Target, a bacterial DUF1108 family protein: MYYKTDDVCQKIINVDGFDFRLRVKKRAYSVEIVVLDHEGNSIDGILVSDENDLYTALDILKQSIYEWIGY

Starting antibody Fv: VH: EVQLQQSGPELVKPGASVKMSCKASGYTFTDDIMHWVKQKPGQGLEWIGFIIPEYGVQKYNEKFKGKATLTSDKSSSTAYMELSSLTSKDSAVYYCARDDYTIDAMDYWGQGTTLTVSS VL: DVLMTQTPLSLPVSLGDQASISCRSSQSLLNNDGNNVLEWYLQKPGQSPKLLIYKGSDRASGVPDRFSGSGSGTDFTLKISRVEAEDLGVYYCFQARYTLYTFGGGTKLEIK

Folding the sequences together gives this model.
Amino acid sequence: MYYKTDDVCQKIINVDGFDFRLRVKKRAYSVEIVVLDHEGNSIDGILVSDENDLYTALDILKQSIYEWIGY
Amino acid sequence: EVQLQQSGPELVKPGASVKMSCKASGYTFTDDIMHWVKQKPGQGLEWIGFIIPEYGVQKYNEKFKGKATLTSDKSSSTAYMELSSLTSKDSAVYYCARDDYTIDAMDYWGQGTTLTVSS
Amino acid sequence: DVLMTQTPLSLPVSLGDQASISCRSSQSLLNNDGNNVLEWYLQKPGQSPKLLIYKGSDRASGVPDRFSGSGSGTDFTLKISRVEAEDLGVYYCFQARYTLYTFGGGTKLEIK
Repeated sequence: MYYKTDDVCQKIINVDGFDFRLRVKKRAYSVEIVVLDHEGNSIDGILVSDENDLYTALDILKQSIYEWIGY
Repeated sequence: EVQLQQSGPELVKPGASVKMSCKASGYTFTDDIMHWVKQKPGQGLEWIGFIIPEYGVQKYNEKFKGKATLTSDKSSSTAYMELSSLTSKDSAVYYCARDDYTIDAMDYWGQGTTLTVSS
Repeated sequence: DVLMTQTPLSLPVSLGDQASISCRSSQSLLNNDGNNVLEWYLQKPGQSPKLLIYKGSDRASGVPDRFSGSGSGTDFTLKISRVEAEDLGVYYCFQARYTLYTFGGGTKLEIK
């Protein structure tokens, strides 16, 4: 993950052929992660206080993406 | 100066719903997270949930899922909490609290909104 | 759920006394970055809670240096070196390490 400006970075992810935006904001000792669709609508978000929790957090967000798509 | 101004006291009947507000000023509303906390008379503090105002996404204490609904309005820098299907157990003071992204803690709290549910 | 246990429930003091309040968590609050995700709040009578300590030991802005937080993992202590009248009220510890965030039950600091 890269911080570009103001402690926020964005990455495009592709899930099942659809592009989503992953917004990551570094806080003092936690990480705020939000998933948006290509139009900027917020799908879900999570606050992670541990890097080991990051993989669990990404799995949760991926499940929210699947529900958004209609699976 | 950071201020969180909460809406006034509410007296409601069981079974009703209430929506209370928390207007933020003195900081960039969308930079920070807003928490909500319950305190029954003479009792301790209980975390309800938070909203991320920039994106309108929430997380809830499982105990309050279905009871509380958190929303926000970026244009008015206002966070809202709606409580549904009210009972006497919902009578409490409810606080909003700003979670400052630079320290990850609730550094400013509103004055509280007193909710009384009476039959 | 992370259980937060505070002792004592009530702590009577004389002004100028040293006070010590304990908070114990059922799970470690130490994250992989070496930060304890634990906070202390004071609620004075008739007022909203106020942040005293975050990260287990860092004083919030405007908090006097007579307040100190210590401990790590599961055992945390808040100390007040010289109690003043403005310090009276209920102290709560709070964990935000695990998403179902929880407060301790509170410790009432009161005059003997």

The site comprised a strand surface (including R23, K25, E32, V34, L36 and D44 to L47), the loop from R27 to S30, and an acidic stretch from D50 to D53. In the starting design, CDR-H2 lay across the strands, CDR-H3 met the loop, and CDR-L1 and CDR-L3 reached the acidic stretch. Binder residues carry the prefix H: (heavy) or L: (light), target residues carry none, and numbering is sequential along each chain. All structures, and all judgments of whether binding rose, fell or held, came from computation rather than measurement. Each mutant was compared with its parent, the best design up to that point.

H:K59H, in CDR-H2, ranked about level with the parent. The lysine had formed a salt bridge with D44 and rested against I46, whereas the histidine only grazed G45. The salt bridge therefore appeared dispensable in this setting, and the lysine was retained.

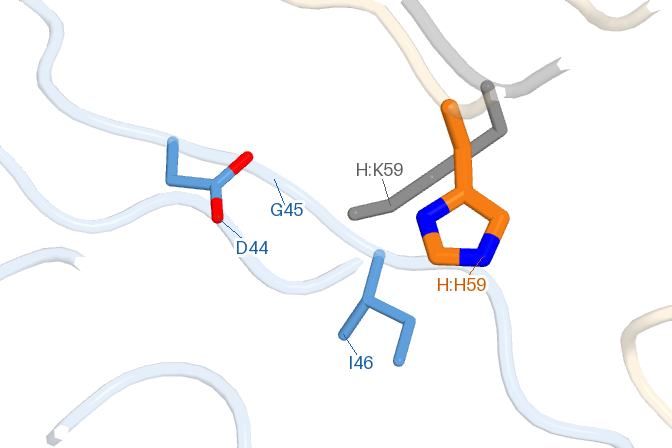
H:K59H near target D44, G45 and I46, with the old side chain in gray, the new one in orange and target residues in blue. Throughout, dashed lines are the polar contacts of just the one model drawn; some don't hold up in repeat predictions, and the text doesn't count them.

H:V57Y, also in CDR-H2, was strongly disfavored by the calculation. The valine had sat against D44 and G45, but the mutant could not be placed reliably on the target. A small side chain lying close to a strand backbone may leave no room for an aromatic ring, although the uncertain model could not confirm this.

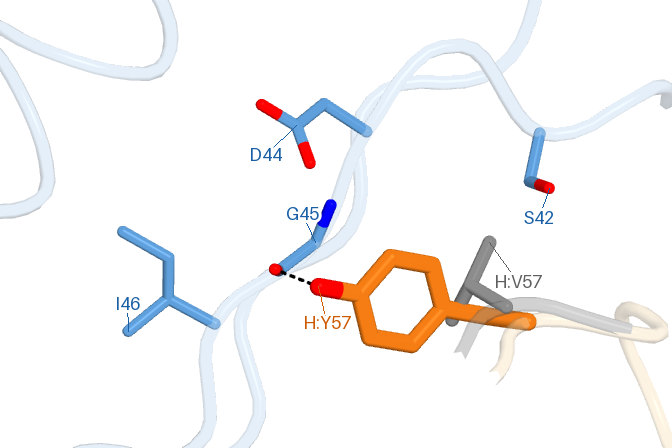
H:V57Y with target S42, D44, G45 and I46.

L:T99L, in CDR-L3, gave a better predicted binder and became the parent. Neither threonine nor leucine touched the target consistently. Elsewhere, H:V57 gained contact with S42 and L:N35 lost contact with Y29. An indirect effect on loop shape was possible, but the contacts did not explain the gain.

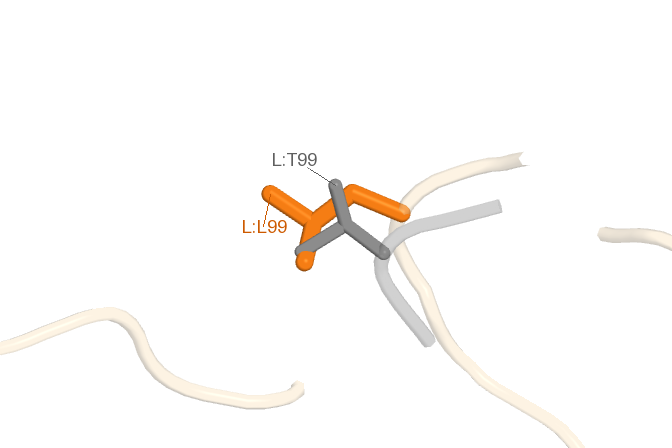
L:T99L, with no target residue near enough to be drawn.

With H:K59I, predicted binding was much weaker. Isoleucine stayed against I46 but gave up the salt bridge with D44 and a hydrogen bond that the lysine made to the G45 backbone in this parent. H:V57 also left S42. Since histidine had shed the salt bridge without penalty, the likelier problem was a branched, nonpolar side chain beside the carboxylate and backbone groups of the strand.

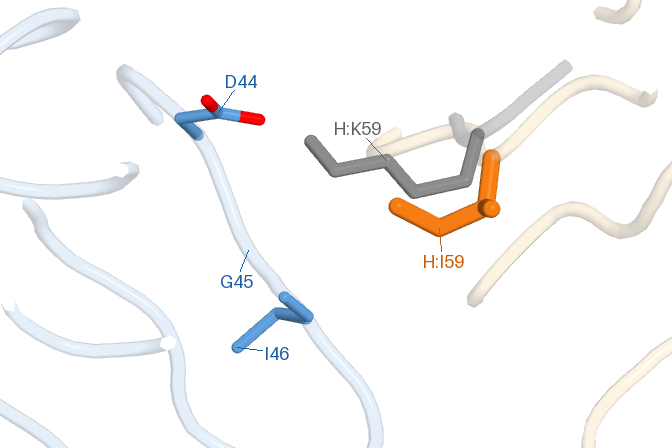
H:K59I with target D44, G45 and I46.

H:D104E, in CDR-H3, ranked far worse. The aspartate had paired with R27 while hydrogen bonding to the backbone of A28, Y29 and S30 and to the S30 side chain. Glutamate kept these hydrogen bonds and touched R27, but the salt bridge was lost, as was the contact of H:V57 with S42. The extra methylene probably prevented the carboxylate from satisfying the loop and the arginine at once.

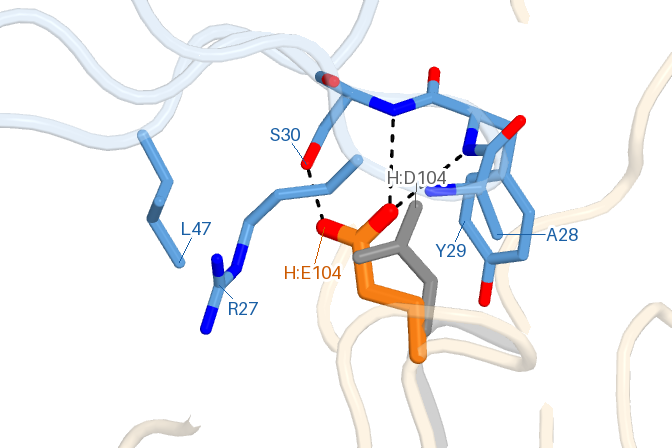
H:D104E with target R27 to S30 and L47.

H:Y101D, in the same CDR, left predicted binding essentially unchanged and was not kept. Like the tyrosine, the aspartate lay against R27 and made a backbone-to-backbone hydrogen bond with A28. It added a salt bridge with K25, while H:D104 lost its packing with A28 and L:N32 its hydrogen bond to N52. The new charge pair brought no net benefit, perhaps because water competes well for such groups.

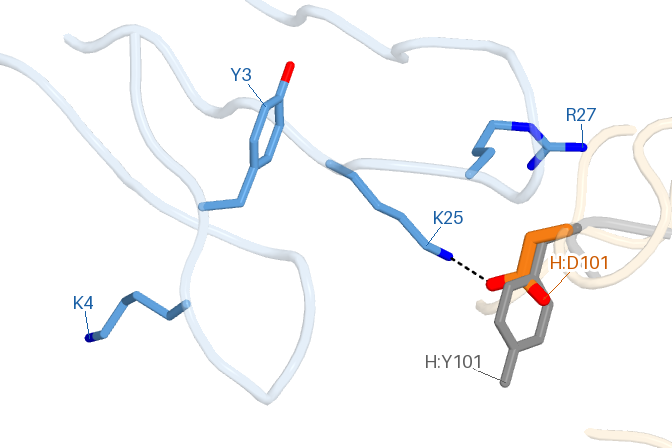
H:Y101D with target Y3, K4, K25 and R27.

The calculation was indifferent to H:T102S, and the parent stood. Both threonine and serine merely brushed A28, so the methyl group seemed to contribute little. Elsewhere, H:E54 approached the like-charged E32 and L:N32 lost its bond to N52.

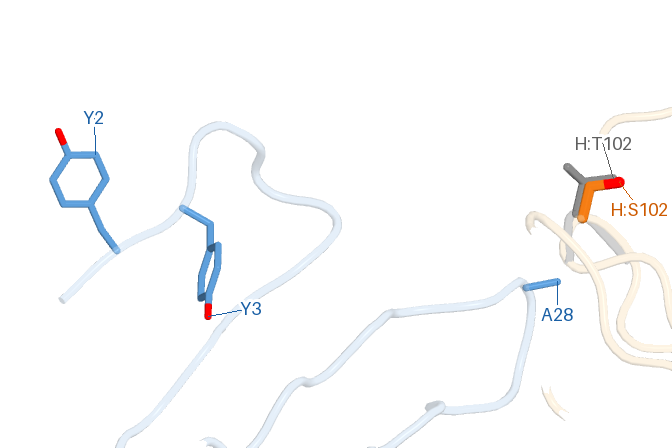
H:T102S with target Y2, Y3 and A28.

H:D100S likewise ranked alongside the parent and was set aside. The aspartate had been only marginally in contact with R27. The serine residue hydrogen bonded to R27 through its backbone, and H:D104 gained contact with S30. Despite the nearby arginine, a negative charge did not appear necessary at this CDR-H3 position.

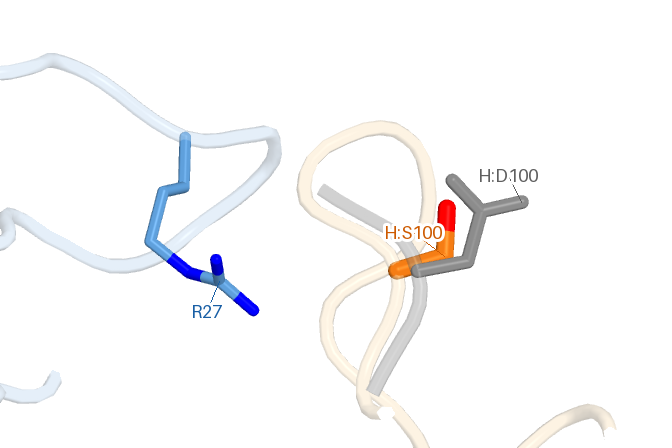
H:D100S with target R27.

H:Y101F was neither a better nor a poorer predicted binder, so the tyrosine stayed. Phenylalanine preserved the contact with R27 and the backbone bond with A28, and also touched Y3 and K25. Neither the tyrosine hydroxyl nor the added packing seemed to matter much.

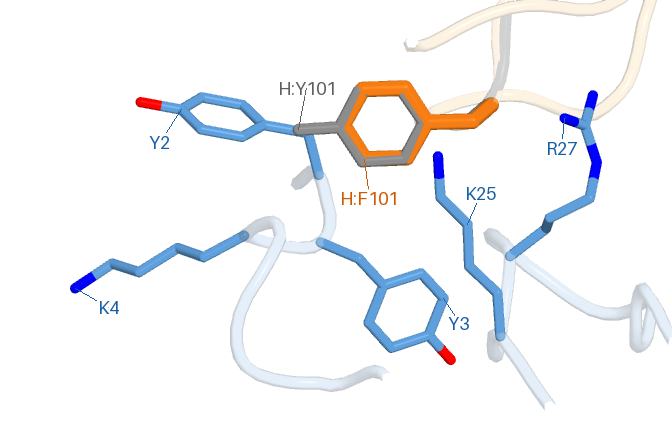
H:Y101F with target Y2, Y3, K4, K25 and R27.

For H:D99Y, in CDR-H3, predicted binding held about steady, and the replacement was not adopted. The aspartate had engaged R27 through a salt bridge and a backbone hydrogen bond, whereas the tyrosine leaned on L47. The backbone of H:D31 picked up a bond to R27, and L:N32 lost its bond to N52. The new hydrophobic contact and the substitute bond to R27 may have offset the losses.

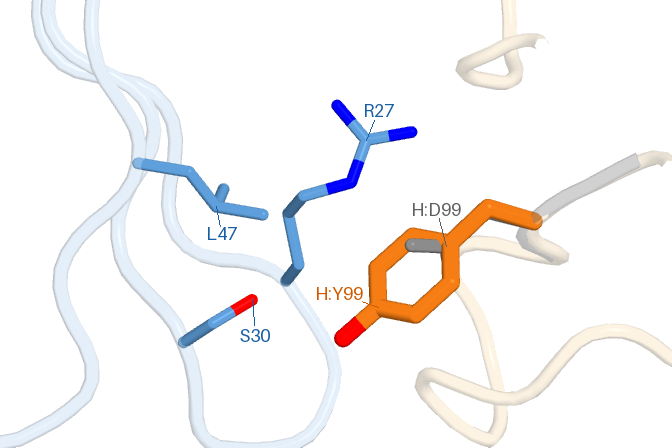
H:D99Y with target R27, S30 and L47.

H:Y55V, in CDR-H2, was a much poorer predicted binder. The tyrosine had covered R23, V34 and L36 and hydrogen bonded to S42 through its backbone, but valine reached only V34. H:V57 also lost S42 and D44, and H:K59 lost I46, which a new salt bridge between H:E54 and R23 did not make up for. The ring probably both buried this largely hydrophobic patch and held the rest of the CDR against the strands.

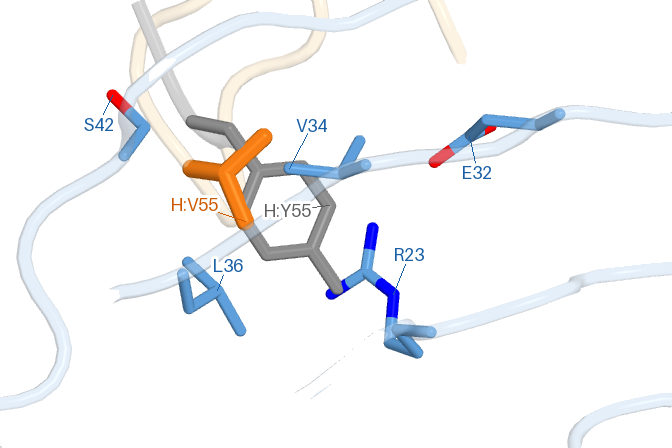
H:Y55V with target R23, E32, V34, L36 and S42.

L:N32Y, in CDR-L1, made no appreciable difference to the ranking and was not carried forward. The asparagine had rested on D50 and hydrogen bonded to D50 and N52. The tyrosine bonded to D50 through its backbone and lay against E51, apparently an even trade of polar contact for packing.

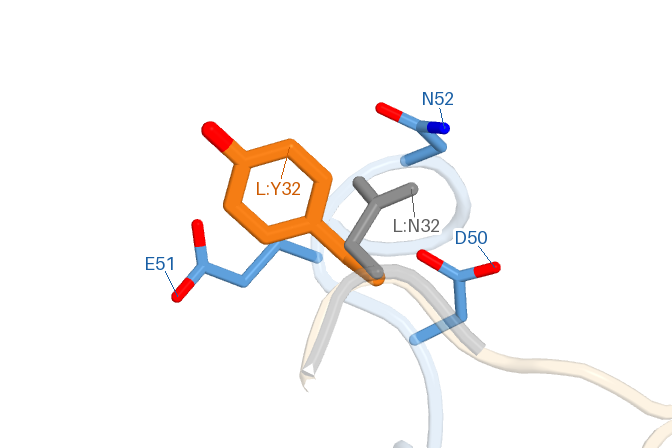
L:N32Y with target D50, E51 and N52.

H:F50W, in CDR-H2, was favored by the calculation and became the parent. Phenylalanine had contacted L47 alone, while tryptophan spanned I46 and L47. The larger ring plausibly buried more of this nonpolar surface, enough to outweigh the accompanying loss of contact between L:N32 and D50.

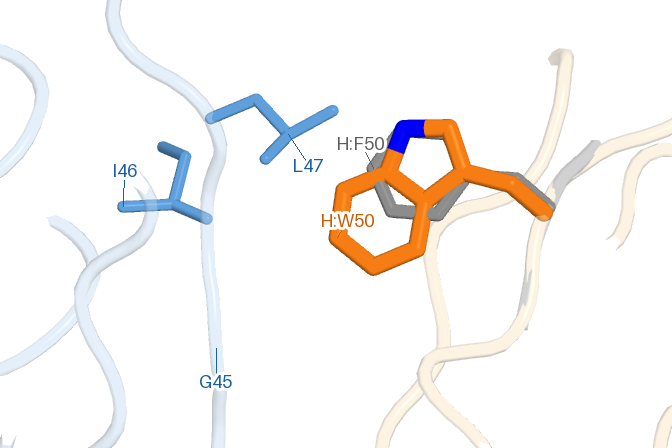
H:F50W with target G45, I46 and L47.

With L:N32S, predicted binding was stronger, and this mutant became the parent in turn. In the H:F50W background the asparagine only skimmed D50 and E51. Serine hydrogen bonded to D50 through both its backbone and its side chain. A short hydroxyl donor probably suited the spacing to this aspartate, adding a side-chain bond that tyrosine had not made in the earlier background.

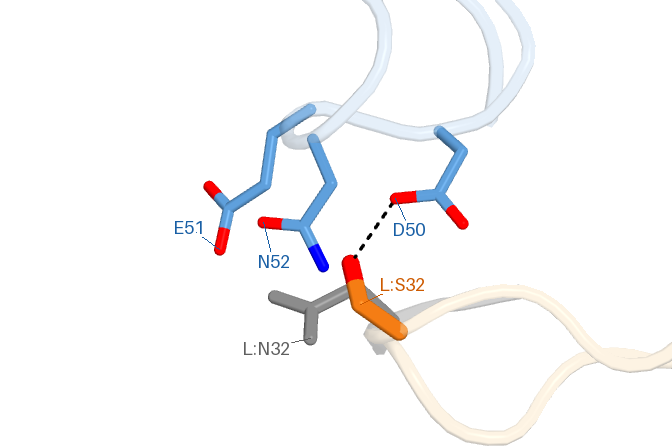
L:N32S with target D50, E51 and N52.

H:Y101P ranked on a par with the parent and was not retained. Proline kept the contacts with K25 and R27 and the backbone bond with A28, and L:E39 gained a hydrogen bond to Y29. Because tyrosine, aspartate, phenylalanine and proline all made the A28 bond and fared alike, this position seemed to act mainly through its backbone.

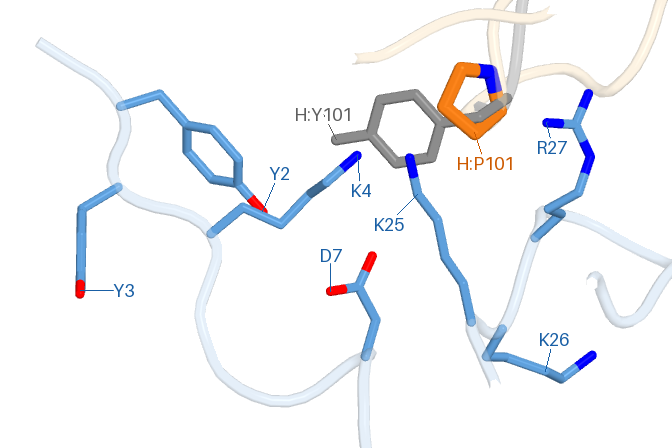
H:Y101P with target residues including K25, K26 and R27.

H:T102W was neutral in the calculation, leaving the parent in place. The threonine had just reached A28, and the much larger tryptophan made only glancing contact with Y2, T5 and A28. New hydrogen bonds from the H:D100 backbone to R27, and from H:Y101 to D7 and the K26 backbone, brought no net gain. As with serine, the side chain appeared too peripheral to matter.

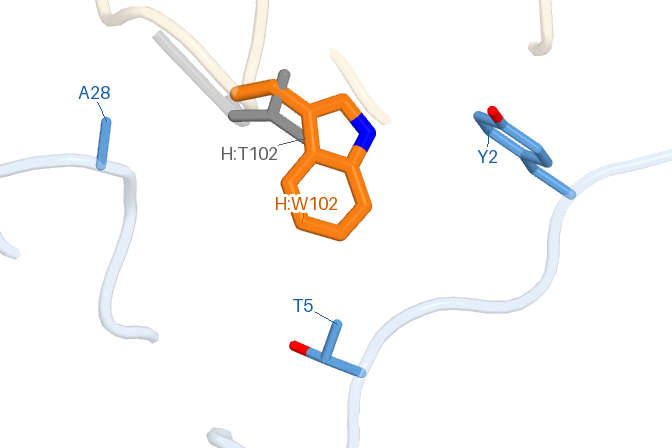
H:T102W with target Y2, T5 and A28.

The best design overall was H:F50W/L:N32S/L:T99L, which ranked far better than the starting Fv and had a confidently predicted interface.

Final sequence: VH: EVQLQQSGPELVKPGASVKMSCKASGYTFTDDIMHWVKQKPGQGLEWIGWIIPEYGVQKYNEKFKGKATLTSDKSSSTAYMELSSLTSKDSAVYYCARDDYTIDAMDYWGQGTTLTVSS VL: DVLMTQTPLSLPVSLGDQASISCRSSQSLLNSDGNNVLEWYLQKPGQSPKLLIYKGSDRASGVPDRFSGSGSGTDFTLKISRVEAEDLGVYYCFQARYLLYTFGGGTKLEIK

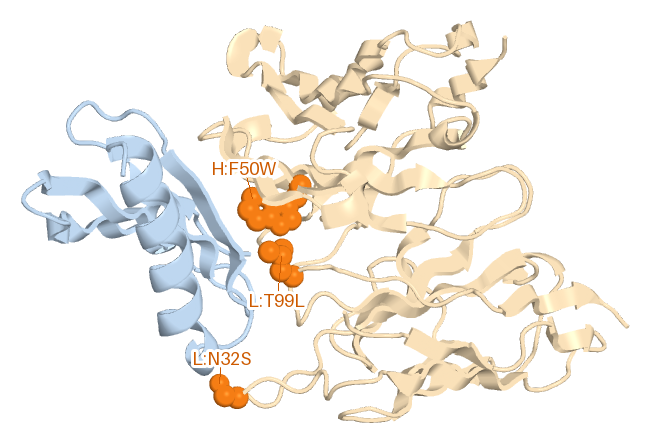
The final complex, with the target in pale blue, the binder in pale orange and the side chains that differ from the start as orange spheres.

On the target's strands, the predictions favored large aromatic side chains over the nonpolar patches: tyrosine at H:55 across R23, V34 and L36, and tryptophan at H:50 on I46 and L47. Beside D44 and G45 they favored a compact valine at H:57 and a polar residue, lysine or histidine, at H:59. The R27 to S30 loop was best served by aspartate at H:104, which combined the salt bridge with hydrogen bonds to the loop backbone. At the acidic stretch, a small donor at L:32 was preferred, next to the untested L:R97, which paired with D50 and D53. Leucine was favored at L:99 for reasons the contacts did not reveal. Positions H:99 to H:102 tolerated every single replacement tried but rewarded none. The changes to avoid, according to the predictions, were shrinking H:55 to valine, enlarging H:57 to tyrosine, placing a branched hydrophobic residue at H:59 and lengthening the acid at H:104.